# Tuning a nanobody against a bacterial DUF4440 protein

The target was a bacterial DUF4440 domain-containing protein. Its binding site lay across several strands and an adjoining loop, where aromatic and aliphatic side chains sat among arginines.

Target sequence: MTRVTVAALSLVLGTALLAHAQESGLESTIARFAASWNRGDAGTIASFVASAGVSLELDDGPAGPLGSRQAAAALRRMFEGHETVSVRPGTVRIVGGAPQRAYGQLDWRVRARGTTVTERRTVFIALVREPAGWRITHIRLLR

Starting nanobody: QVQLVESGGGLVQPGRSLRLSCAASGYIDEFMVMAWYRQAPGKQRELVASIYGNWLRNYADSVKGRFTISRDNGKNTVYLQMNSLKPEDTAVYYCNVDNKDYWGQGTQVTVSS

This is the structural model for those sequences.
Amino acid sequence: MTRVTVAALSLVLGTALLAHAQESGLESTIARFAASWNRGDAGTIASFVASAGVSLELDDGPAGPLGSRQAAAALRRMFEGHETVSVRPGTVRIVGGAPQRAYGQLDWRVRARGTTVTERRTVFIALVREPAGWRITHIRLLR
Amino acid sequence: QVQLVESGGGLVQPGRSLRLSCAASGYIDEFMVMAWYRQAPGKQRELVASIYGNWLRNYADSVKGRFTISRDNGKNTVYLQMNSLKPEDTAVYYCNVDNKDYWGQGTQVTVSS
Repeated sequence: MTRVTVAALSLVLGTALLAHAQESGLESTIARFAASWNRGDAGTIASFVASAGVSLELDDGPAGPLGSRQAAAALRRMFEGHETVSVRPGTVRIVGGAPQRAYGQLDWRVRARGTTVTERRTVFIALVREPAGWRITHIRLLR
Repeated sequence: QVQLVESGGGLVQPGRSLRLSCAASGYIDEFMVMAWYRQAPGKQRELVASIYGNWLRNYADSVKGRFTISRDNGKNTVYLQMNSLKPEDTAVYYCNVDNKDYWGQGTQVTVSS
């Protein structure tokens, strides 16, 4: 078997490995995002912000695109008003294109501080594939 | 199983507009991404626009400002409004849900003098 055959196998294997790494990197990013949301860890969430910034649509209205520092500040303010009961990741969708994009949701059970009523909120997130990994481009709170 | 039927294509002159429609049958929830792709002869299929829910839209750089994706509230229909059409927009246009390997026949758009 010639070097051409080895090169072809390496190219196919390289492509498959890149696709697999993109998939597991996304699941890891969503899991870390969900865990950070559950802790109210605005700083860690902000570390996932895309290079072009993140658009936030929180209860105080739309903002952005924001850089990591501004995003952390906005998220910190939001978390100060809420007590998280639980966070559960939902289904994630990947959409083609260059760059690739993904969309996901979290099921957020939460109380406003000073109350006893637990609400269920949906946290929408949008992500873009950057060279360093999946990054967050959008976060929107729904009722 | 989701079935997809694209329509609204045609032959138009540069600078004109077309509106594509895609009817999806089967179960589609509000969190599924609907998208338009296009494929020109000899080229790979490329994403043109996507919409998450009915509000979060993304576009290929080549169509930003000219194309608008939208989705009927409460219906399984996605649209692509294509303004200021250029010859390089010539392609078969396909809609898609959640980047699944389910494709309809597509609708031909030809932009030519």

Every structure and binding outcome here came from computation, not experiment. Numbering runs sequentially along each chain rather than following an antibody scheme. Each candidate carried one swap and was compared with the parent sequence, meaning the best design up to that point.

## CDR3 and the target's Arg93

For the N99L candidate, the predicted strength of binding shrank. Asn99 in CDR3 had rested against the target's Val95, and leucine reached Arg93 as well. Although new contacts formed elsewhere, the binder's Val33 and Asp98 lost their packing against Val95 and Arg93, respectively, and its Lys100 came near the like-charged Arg93. Those costs may have outweighed the gains.

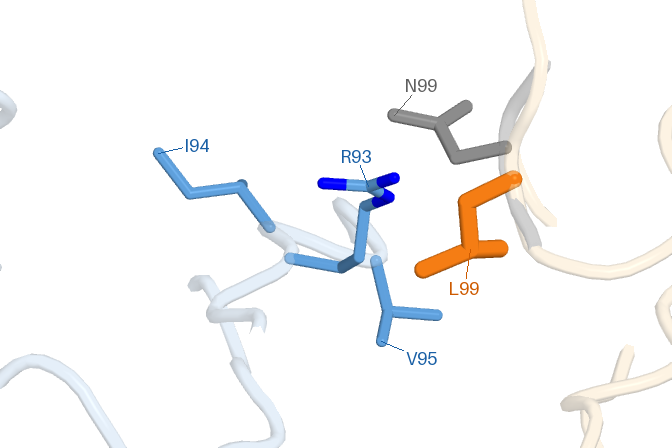
N99L beside target Arg93, Ile94 and Val95 (blue), with the old side chain gray, the new one orange and the old binder laid onto the new pose. The close-ups each come from a single predicted structure, whose polar contacts are dashed; the description keeps to bonds found in a majority of the models.

With D98G in place, modelled binding was about the same as for the parent sequence. Asp98 had formed a salt bridge with the target's Arg93. Glycine gave that up, but the pose shifted and its backbone hydrogen-bonded to the same arginine, which may have compensated. Asp98 stayed.

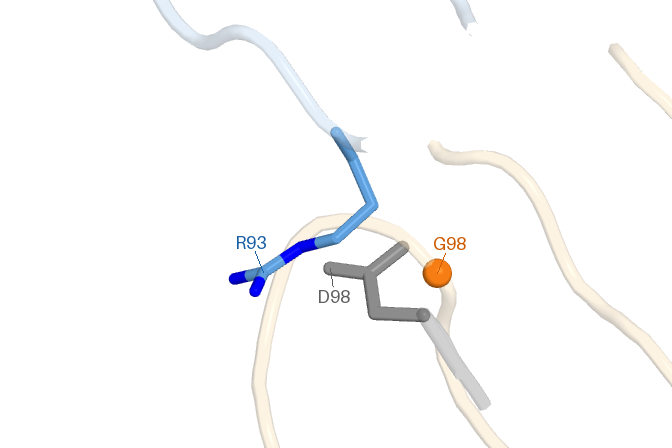
D98G beside target Arg93.

## Along CDR2 and CDR1

Following R57T, the target was predicted to be bound better than by the parent sequence. Neither arginine nor threonine at this CDR2 position touched the target consistently, so the contacts did not explain the gain. Removing a positive charge may have helped against an arginine-rich site. The swap was carried forward.

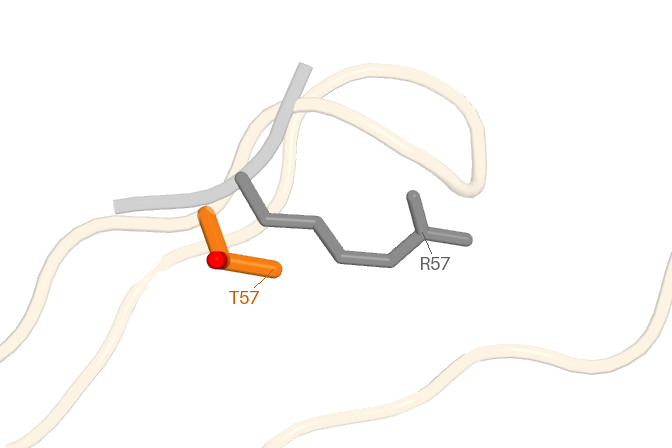
R57T, with no target residue close enough to draw.

For the N54D candidate, the computed strength of binding held roughly steady. This CDR2 position had no lasting contact as either amide or acid. A hydrogen bond from the backbone of the binder's Phe31 to the target's Arg93 disappeared at no evident cost, and Asn54 was retained.

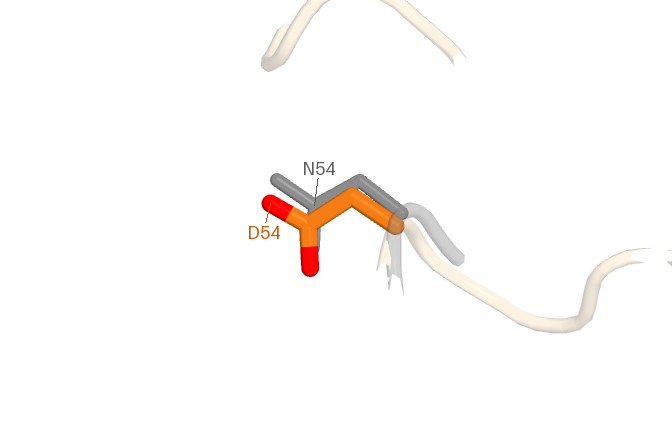
N54D, with no target residue near enough to show.

With F31I in place in CDR1, predicted binding was stronger than for the parent sequence. Phe31 had leaned on the target's Gln105 and bonded to Arg93 through its backbone, whereas isoleucine made no consistent contact. However, the binder's Met32 now settled against target Thr91 and Arg93, and its Asn99 hydrogen-bonded to the backbone of target Ile94. The smaller side chain perhaps let the loops seat better. This swap was kept too.

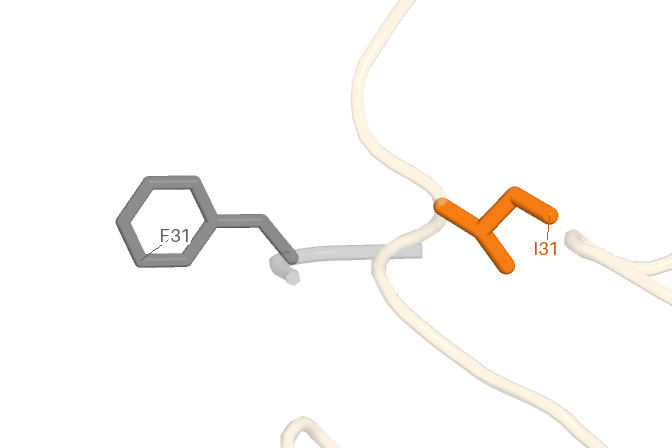
F31I, with the old binder laid onto the new pose and no target residue within drawing range.

## CDR2 and CDR3 across the strands

Following Y52L, the target was expected to be bound far worse than by the parent sequence. Tyr52 in CDR2 had lain against the target's Tyr103 and Phe124 while hydrogen-bonding to Gln105. The leucine candidate could not be placed reliably, leaving its contacts unknown. Leucine has neither a ring nor a hydroxyl, so hydrophobicity alone was apparently insufficient.

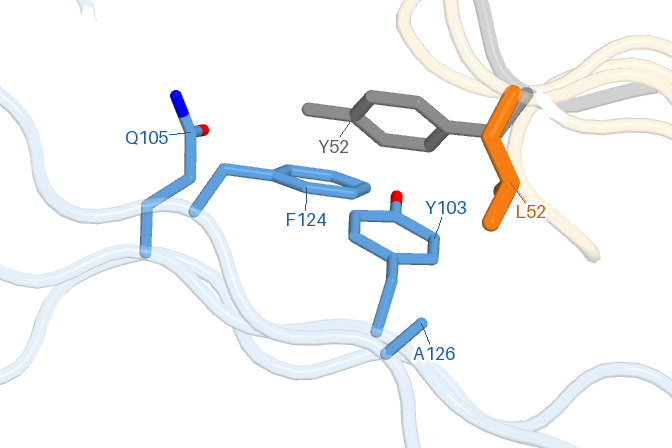
Y52L with target Tyr103, Gln105, Phe124 and Ala126.

For the N58E candidate, modelled binding strength fell. Asn58 in CDR2 had hydrogen-bonded to both Arg101 and Tyr103 of the target. Glutamate stayed against Arg101 and formed a salt bridge, but lost that pair of bonds. A charge pair, which must pay for shedding water, was seemingly a poor trade.

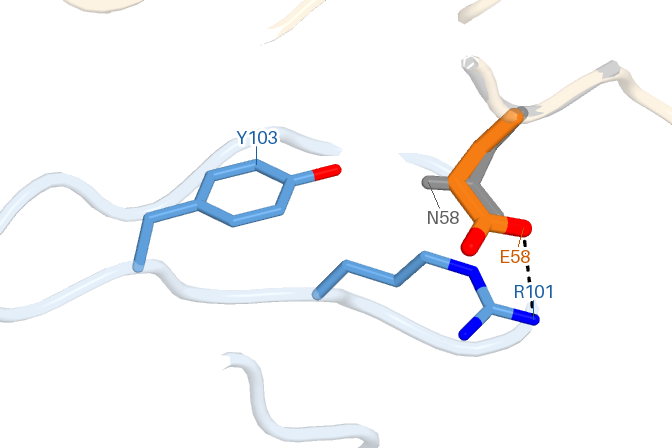
N58E with target Arg101 and Tyr103.

With N99G in place, computed binding was stronger than for the parent sequence. Asn99 had touched the target's Ile94 and bonded to its backbone, while glycine only grazed it. In the binder's framework, Tyr37 gained a hydrogen bond to the backbone of target Gly96, and Leu47 lost contact with that residue. Given the earlier leucine result, less bulk or more backbone freedom may have suited this spot. Gly99 joined the parent sequence.

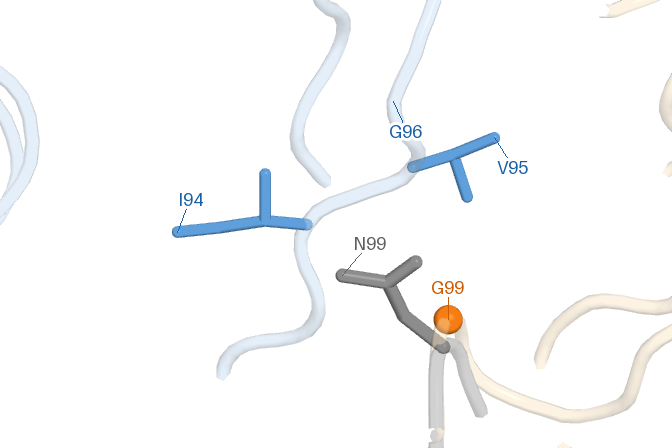
N99G with target Ile94, Val95 and Gly96.

Following L56P, the target was predicted to be held far more weakly than by the parent sequence. Leu56 in CDR2 had nestled among the target's Tyr103, Phe124 and His138. No dependable pose emerged with proline, which may have both removed that packing and distorted the loop.

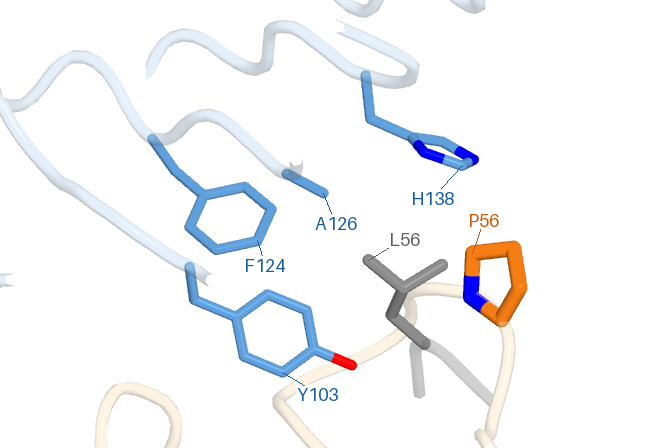
L56P with target Tyr103, Phe124, Ala126 and His138.

For the L56S candidate, expected binding strength dropped sharply. Of leucine's partners on the target, serine kept only Phe124, and new packing by the binder's Val33 and Leu47 did not make up for it. Since serine lacks proline's backbone constraint, lost hydrophobic packing was the simplest explanation covering both swaps.

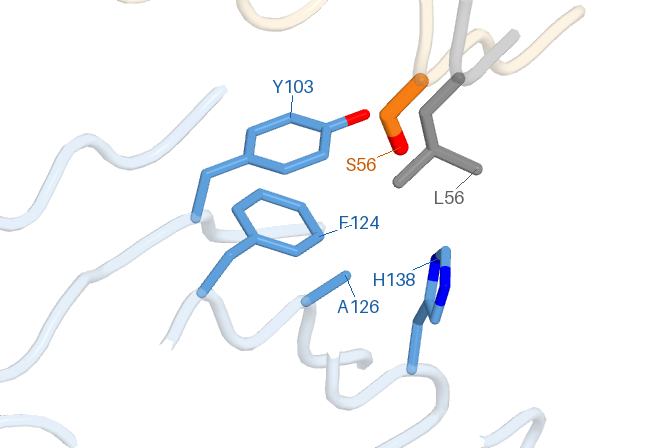
L56S with target Tyr103, Phe124, Ala126 and His138.

With N58D in place, predicted binding was weaker than for the parent sequence. Like glutamate, aspartate traded the hydrogen bonds to target Arg101 and Tyr103 for a salt bridge with Arg101. Aspartate matches asparagine in size, so length alone could not explain both losses. The amide, which can donate as well as accept hydrogen bonds, probably mattered.

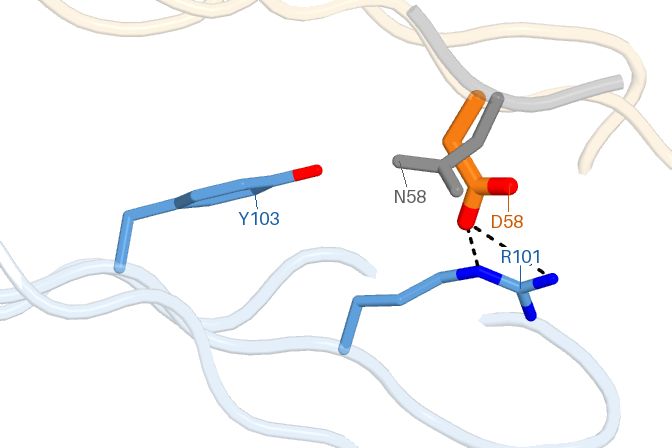
N58D with target Arg101 and Tyr103.

## The loops facing target Arg93 and Gln105

Following Y27E, the target was expected to be bound about as well as by the parent sequence. Tyr27 in CDR1 had only brushed the target's Arg93, and glutamate found no stable partner despite its complementary charge. Tyr27 remained.

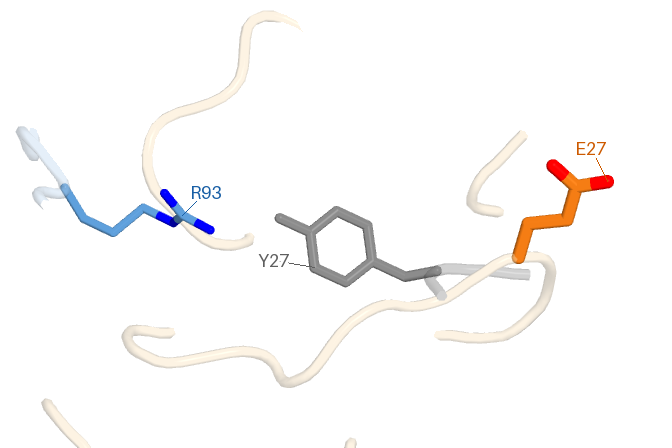
Y27E with target Arg93.

For the Y27W candidate, modelled binding strength persisted at about the same level. The larger ring lost tyrosine's glancing touch on target Arg93 and made no regular contact of its own, suggesting that this position contributed little. The swap was not adopted.

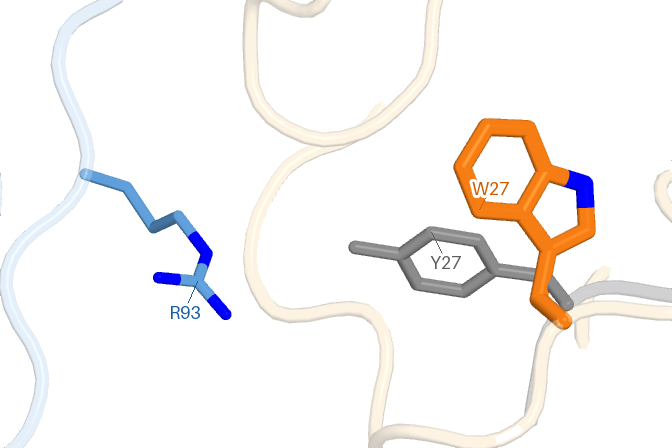
Y27W with target Arg93.

With Y52Q in place, computed binding was far weaker than for the parent sequence. Glutamine still touched the target's Phe124 but lost Tyr103 and the hydrogen bond to Gln105. The binder's Met32 also came away from target Thr91 and Arg93. Neither a polar nor an aliphatic replacement had served, suggesting a need for tyrosine's combination of ring and hydroxyl.

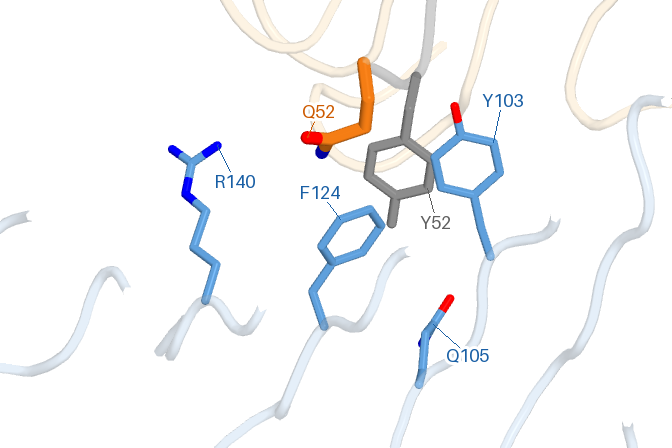
Y52Q with target Tyr103, Gln105, Phe124 and Arg140.

Following D98E, the target was predicted to be bound much worse than by the parent sequence. Glutamate kept the charge but lay against target Val95 instead of pairing with Arg93, which also lost contact with the binder's Met32. The extra methylene probably misplaced the carboxylate. Glycine, tolerated in an earlier parent, had at least kept a bond to that arginine.

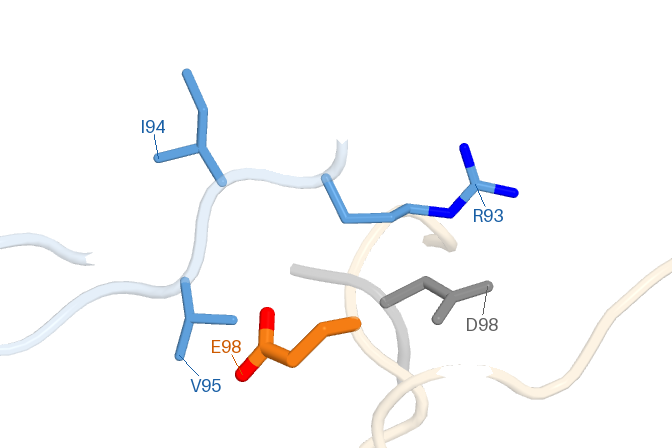
D98E with target Arg93, Ile94 and Val95.

For the M32W candidate, predicted binding strength was essentially unchanged. Tryptophan in this CDR1 position kept methionine's contacts with target Thr91 and Arg93 and extended to Tyr103, Gly104 and Gln105. The contacts did not explain why wider coverage brought no benefit, and Met32 stayed.

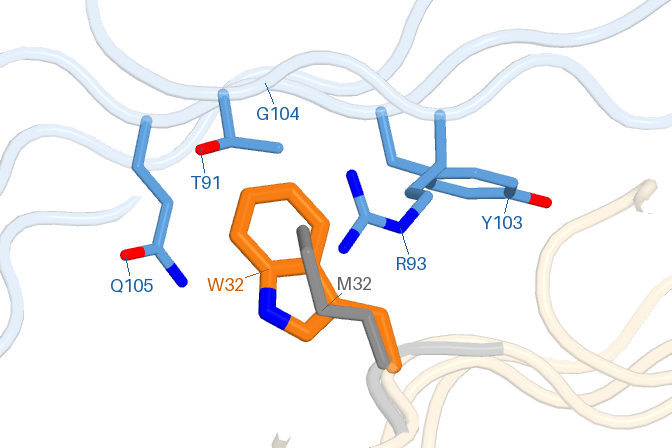
M32W with target Thr91, Arg93, Tyr103, Gly104 and Gln105.

## The whole interface

The best design combined F31I, R57T and N99G. Its interface was modelled with confidence, and its predicted binding was far better than the starting nanobody's.

Final sequence: QVQLVESGGGLVQPGRSLRLSCAASGYIDEIMVMAWYRQAPGKQRELVASIYGNWLTNYADSVKGRFTISRDNGKNTVYLQMNSLKPEDTAVYYCNVDGKDYWGQGTQVTVSS

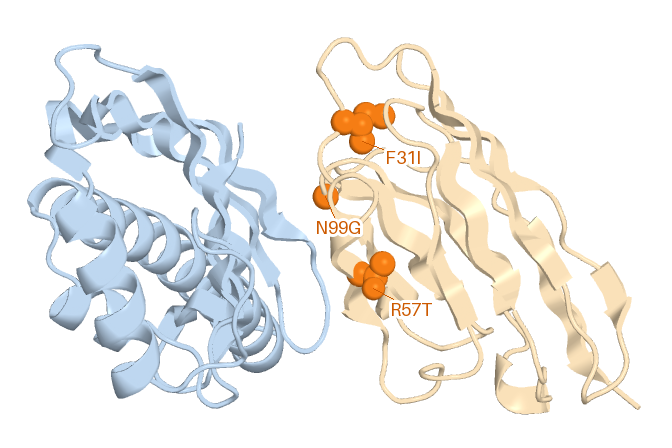
The final complex, with the target pale blue, the binder pale orange and the changes F31I, R57T and N99G as orange spheres.

The predictions favored a CDR2 that covered the target's aromatic patch around Tyr103 and Phe124: tyrosine at 52, also bonding to target Gln105, and hydrophobic leucine at 56. At 58 they preferred a neutral amide linking target Arg101 and Tyr103. The binder's Trp55, Val33, Tyr37 and Leu47 also lined the interface but were never varied.

Near the target's Arg93, the predictions favored a residue at binder position 98 that kept hold of the arginine, as aspartate did, along with isoleucine at 31 and glycine at 99. Threonine was preferred to arginine at 57, while 27, 32 and 54 tolerated the swaps tried. The changes to avoid, by these predictions, were removing the ring at 52, proline or serine at 56, acids at 58, glutamate at 98 and leucine at 99.